Mutating a nanobody against Helicobacter pylori single-stranded DNA-binding protein

The target is the SSB domain of Helicobacter pylori single-stranded DNA-binding protein: MFNKVIMVGRLTRNVELKYLPSGSAAATIGLATSRRFKKQDGTLGEEVCFIDARLFGRTAEIANQYLSKGSSVLIEGRLTYESWMDQTGKKNSRHTITADSLQFMD

The starting nanobody, numbered sequentially along its chain, is: QVQLQESGGGLVQAGGSLRLSCTTSGFTSIIYAISWFRQAPGEEREFVGRILLSDGSTRYADSVKGRFTISRDNAKNTFYLQMNSLKTEDTAVYYCAAVERSNVYEYWGQGTQVTVSS

A model of the two together, with the target as the first chain:
Amino acid sequence: MFNKVIMVGRLTRNVELKYLPSGSAAATIGLATSRRFKKQDGTLGEEVCFIDARLFGRTAEIANQYLSKGSSVLIEGRLTYESWMDQTGKKNSRHTITADSLQFMD
Amino acid sequence: QVQLQESGGGLVQAGGSLRLSCTTSGFTSIIYAISWFRQAPGEEREFVGRILLSDGSTRYADSVKGRFTISRDNAKNTFYLQMNSLKTEDTAVYYCAAVERSNVYEYWGQGTQVTVSS
């Protein structure tokens, strides 16, 4: 099976850092990525994708130290399906990126 | 080979000022950021501040905010930590560190001792 995501995006908010019971760092970054295209009528269109990414260990700590809202990064990882029950008993789900690597893009 | 070298440490009286330097050499890829850390005896290494090379923006630990300033040389090989209104609790070994754009690996200097006497 193959599952790979490669994305350049900008942080939509500051890094959310916490430590797992194991003592390892875990961070969540919100990412926005966009593409521009020409519509059939000749005008410009834009698509924006928002997705959260999860970082672990030293990568999470470095992201927290060096990144902030508006920072540009390249991440590589896998698409992860998350689901939970909310406080009303409703099942919710979303996809996140679990990052294997991070590069700074300015 | 990547190297960072701190200098400028020494003995200074409380209330005084000191400027540390971090000279970088051997980098063949883009440095993204330079950070300063310090470690007092028996304590864990503590973040002091960092500067991003892309736009010059800085961030500081609350314990030094308003007293310490990070800057860079126009030649881009040397970074400074200006320490003002020094306190005895600022006594520590100060380290500079760098991260490259292409990965999150930190390179570290050897450290320089700062001692603030009362």

However plausible they look, the structures and binding effects described here are computed predictions, not measurements.

The first mutant, V99W+R101Q, is predicted to be severely damaging relative to the starting design. In the binder's CDR3, Val99 originally rests against target Tyr66 and Phe104, while Arg101 forms a backbone-to-backbone hydrogen bond with target Phe104 and contacts the adjacent Met105. The mutant cannot be placed reliably on the target. Tryptophan may be too bulky, but the two mutations cannot be judged separately. The starting design remains the incumbent, the best so far.

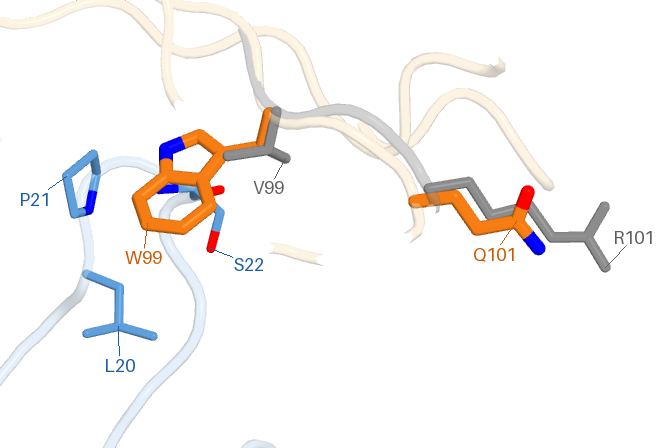
V99W+R101Q is shown with the old binder laid onto the new pose, with old side chains gray, new ones orange, and target Leu20, Pro21 and Ser22 blue. Throughout, dashed lines are the polar contacts of just the one model drawn; the text follows the consensus of the predictions, so the two can differ.

Y32I, in CDR1, is also predicted to be very damaging. Binder Tyr32 lies against target Phe104, and with isoleucine no convincing complex emerges. A shorter, branched side chain probably cannot replace the contact between two aromatic rings.

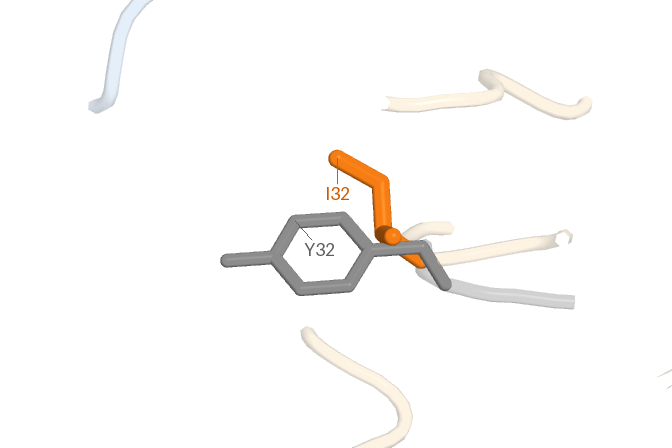
Y32I is shown with the old binder laid onto the new pose and no target residue close enough to draw.

I31L+A33G is predicted to be strongly advantageous. Binder position 31 makes no lasting target contact with either side chain. Binder Ala33 sits against target Tyr66, which glycine only grazes. Meanwhile binder Tyr32 gains contact with that tyrosine, and binder Arg50 gains hydrogen bonds to the backbone of target Gln65 and Tyr66. Removing a methyl group may let the target helix settle closer, although neither mutation is tested alone. Both are carried forward.

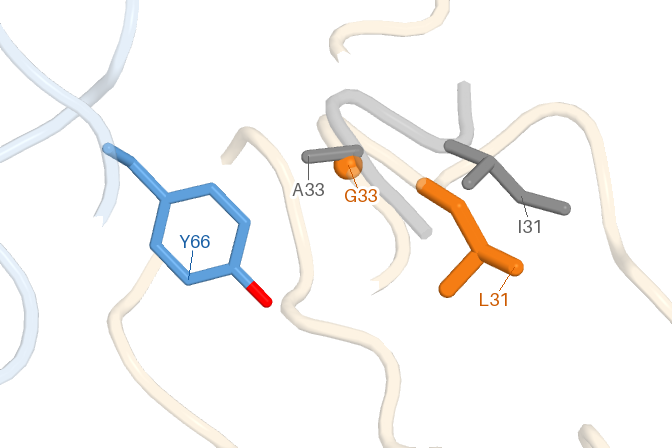
I31L+A33G is shown with target Tyr66.

Against this new incumbent, V99P+R101K is predicted to be damaging. Proline keeps valine's contacts with target Ile62, Tyr66 and Phe104, and lysine keeps the backbone bond to target Phe104. Elsewhere, binder Arg50 and Arg59 lose hydrogen bonds to the backbone of target Tyr66 and Leu67, respectively, though Arg59 gains contact with target Gln65. This suggests a small, unfavorable shift across the interface, and the pair is dropped.

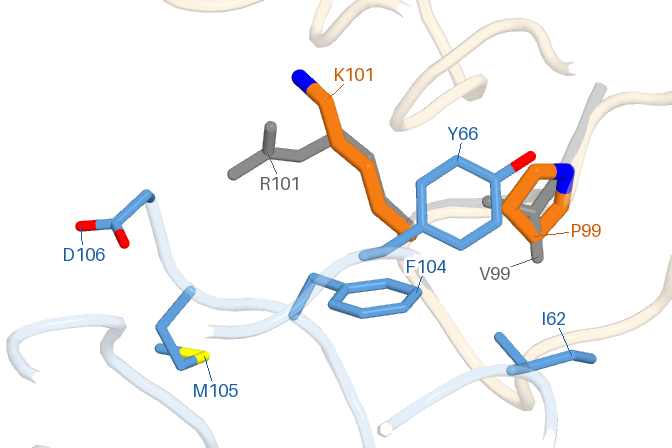
V99P+R101K is shown with target Ile62, Tyr66, Phe104, Met105 and Asp106.

The prediction for S102R is that it is advantageous, so it joins the incumbent. Binder Ser102, in CDR3, only brushes target Leu102 and Gln103, and arginine brushes just the latter. These contacts do not explain the gain.

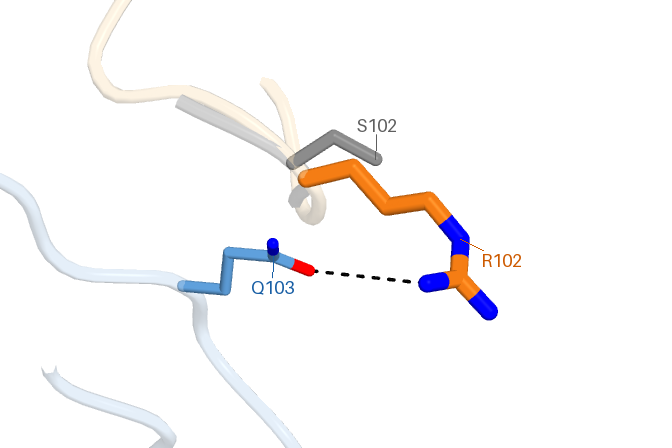
S102R is shown with target Gln103.

I34L+R101K is predicted to be tolerated, with no clear change. Either side chain at binder position 34 scarcely reaches target Tyr66, and binder position 101 keeps its backbone bond to target Phe104. Binder Val99 picks up a contact with target Ile62, one that comes and goes between models. The incumbent stays.

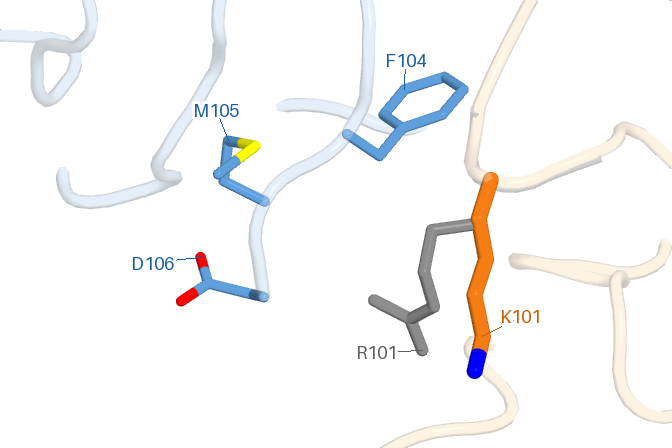
R101K, from I34L+R101K, is shown with target Phe104, Met105 and Asp106.

On its own, R101K is predicted to be neutral and is not adopted. The hydrogen bond to target Phe104 survives, and binder Val99 again meets target Ile62. A bond between main-chain atoms needs no particular side chain, which probably explains why one long, positive residue can stand in for another.

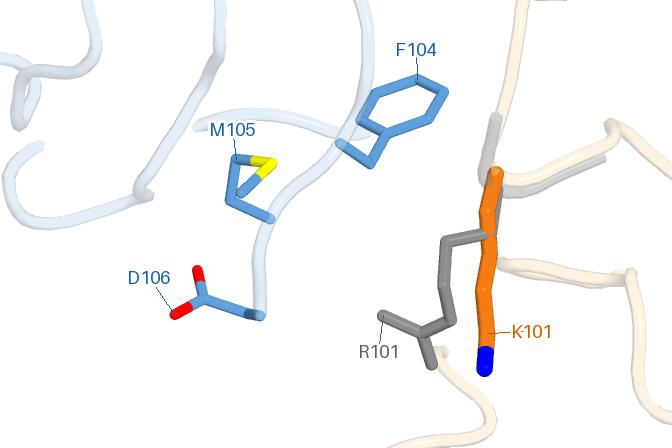
R101K is shown with target Phe104, Met105 and Asp106.

I34L+V104T is predicted to be slightly advantageous. Binder Val104 makes nonpolar contacts with target Thr59, Ile62 and Leu102. Threonine, similar in shape but carrying a hydroxyl, stays against Ile62, gives up Leu102 and hydrogen-bonds to Thr59. Binder Leu34 still only grazes target Tyr66, and binder Val99 gains contact with target Ile62. Since I34L made no evident difference earlier, threonine is the likelier contributor, though it is not isolated here. Both mutations enter the incumbent.

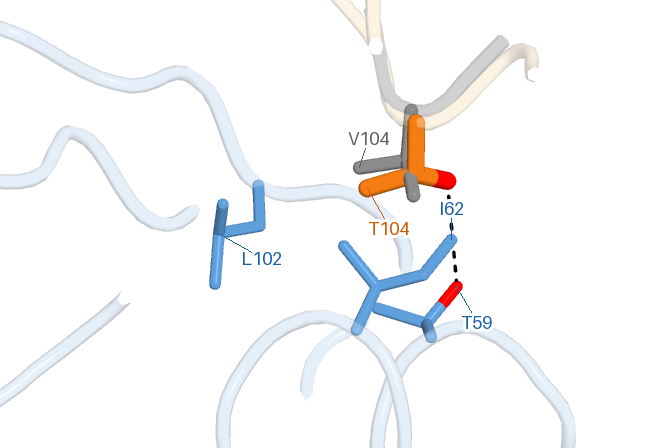
V104T is shown with target Thr59, Ile62 and Leu102.

In this new background, R101K is predicted to be tolerated, without benefit. Binder Arg101 here also leans on target Phe104 and hydrogen-bonds to the backbone of target Asp106, whereas lysine keeps only the backbone bond to Phe104. Binder Thr104 also loses its bond to target Thr59. These extra contacts apparently matter little, and the incumbent is unchanged.

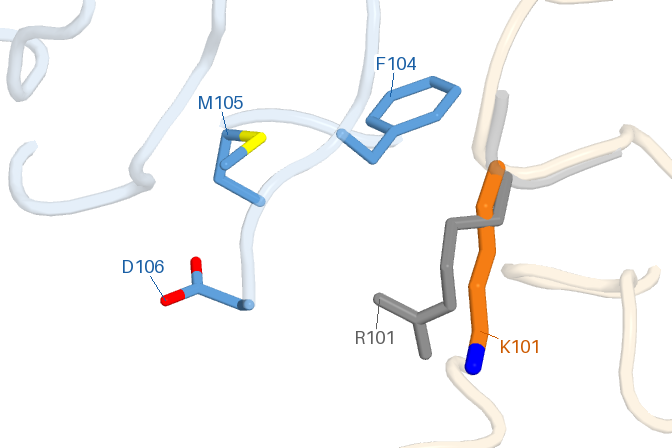
R101K is shown beside target Phe104, Met105 and Asp106.

L34W is predicted to be mildly damaging. Like leucine, tryptophan hardly contacts target Tyr66. Binder Val99 loses target Ile62, while binder Arg50 and Thr104 gain contacts with target Gln65 and Phe104, respectively. The large ring may act indirectly by nudging nearby loops. Leucine stays.

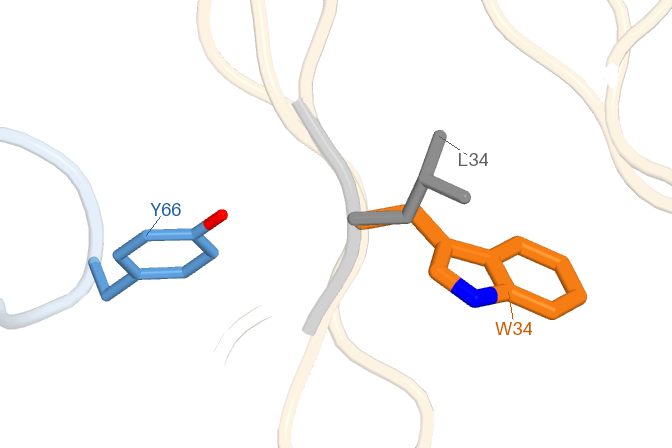
L34W is shown with target Tyr66.

Made alone, V99P is predicted to be damaging. Proline touches target Ile62, Tyr66 and Phe104, just as valine does. Binder Ser35 gains a backbone hydrogen bond with target Tyr66, while binder Thr104 trades its bond to target Thr59 for contact with target Phe104. The contacts offer no clear cause, but proline restricts the backbone and removes its amide hydrogen, which may suit CDR3 poorly.

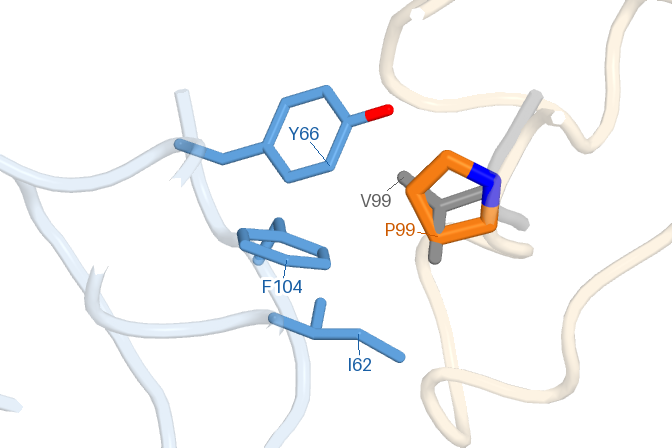
V99P is shown with target Ile62, Tyr66 and Phe104.

V99P+T104V is likewise predicted to be damaging. The restored binder Val104 contacts target Thr59, Ile62, Leu102 and Phe104 but cannot make threonine's hydrogen bond. Binder Pro99 keeps target Tyr66 and Phe104 and loses Ile62, while binder Ser35 again gains its backbone bond. Proline was unfavorable alone, so it could account for this result too. Neither mutation is kept.

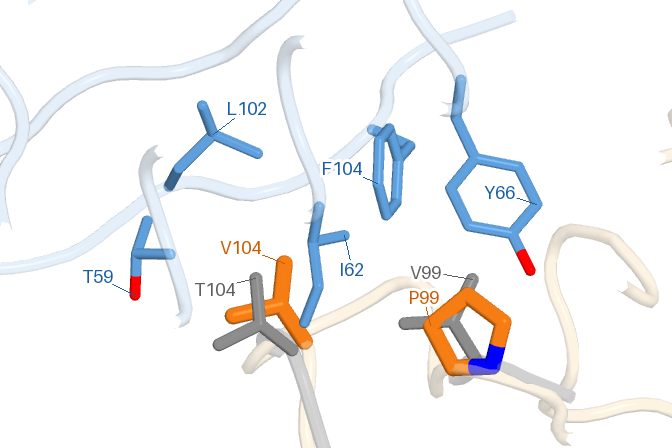
V99P+T104V is shown with target Thr59, Ile62, Tyr66, Leu102 and Phe104.

For A97L, the predicted effect is damaging. Binder Ala97 only skims target Tyr66, and leucine adds just a glancing contact with target Arg58. Binder Tyr32, Arg50 and Thr104 gain contacts with target Asp106, Gln65 and Phe104, respectively, but the hydrogen bond to target Thr59 disappears. Extra bulk at the base of CDR3 may distort the loop, so alanine stays. Added contacts do not guarantee a better design.

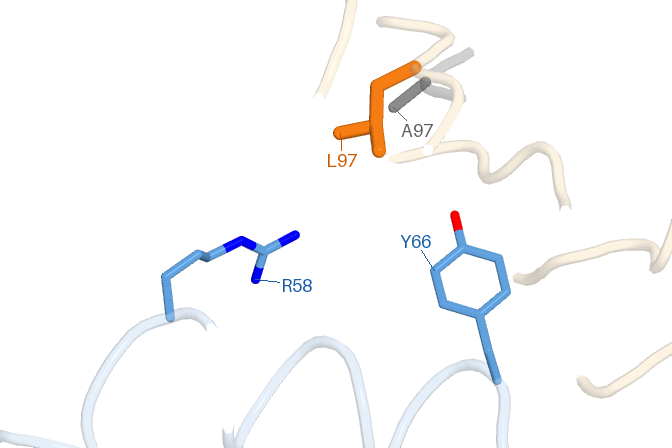
A97L is shown with target Arg58 and Tyr66.

L52I+R102Q is predicted to be tolerated, about level with the incumbent, and is not carried forward. Binder Leu52, in CDR2, rests on target Tyr66, which isoleucine scarcely reaches. Glutamine, like arginine, only brushes target Leu102 and Gln103. Binder Ser35 gains a backbone bond with target Tyr66, and binder Thr104 swaps its bond to target Thr59 for contact with target Phe104. The two mutations may each be harmless, or their effects may cancel.

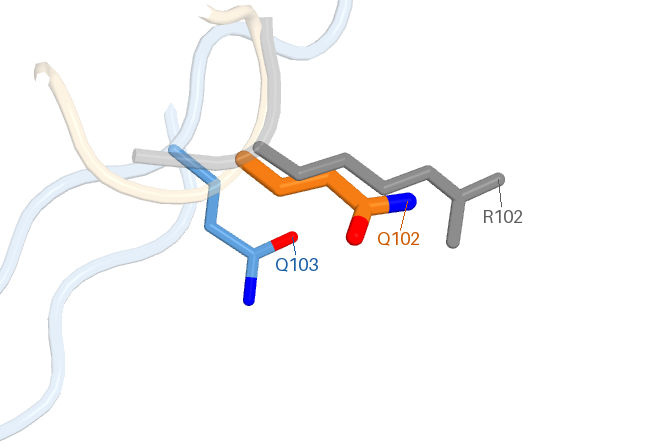
R102Q is shown with target Gln103.

V99Y is predicted to be severely damaging. Binder Val99 fits among target Ile62, Tyr66 and Phe104, and with tyrosine there is no trustworthy binding arrangement. Together with the earlier tryptophan mutant, this suggests that the space is too tight for a large aromatic ring.

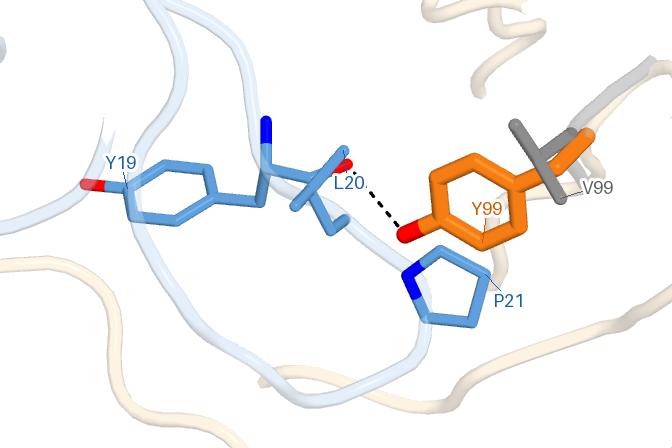
V99Y is shown with the old binder laid onto the new pose, alongside target Tyr19, Leu20 and Pro21.

The best design overall carries I31L+A33G+I34L+S102R+V104T. It is predicted to be far better than the start, and its interface is modelled with confidence.

Its sequence is: QVQLQESGGGLVQAGGSLRLSCTTSGFTSILYGLSWFRQAPGEEREFVGRILLSDGSTRYADSVKGRFTISRDNAKNTFYLQMNSLKTEDTAVYYCAAVERRNTYEYWGQGTQVTVSS

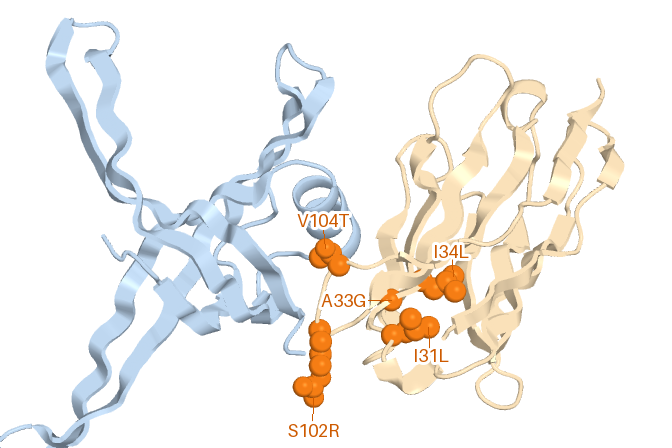
The whole final complex is shown with the target pale blue, the binder pale orange and the side chains that differ from the start as orange spheres.

The predictions favor a binder that fits closely around target Ile62, Tyr66 and Phe104. On the binder, that means an aromatic Tyr32 and a compact, nonpolar Val99, with Leu52 alongside. Small residues are favored nearby: alanine at 97 and glycine at 33, the latter tested only together with Leu31.

Around this core, the favored model uses polar groups. Binder Ser35 hydrogen-bonds to target Tyr66, binder Arg50 and Arg59 reach the target backbone from Asn64 to Leu67, and binder Glu106 forms a salt bridge with target Arg58. Binder Phe37 and Phe47 also cover target Gln65, though none of these positions is tested by mutation. In CDR3, the predictions accept arginine or lysine at 101, prefer arginine to serine at 102, and perhaps slightly prefer threonine at 104. They argue against isoleucine at binder position 32, proline or large aromatic rings at 99, leucine at 97 and, more mildly, tryptophan at 34.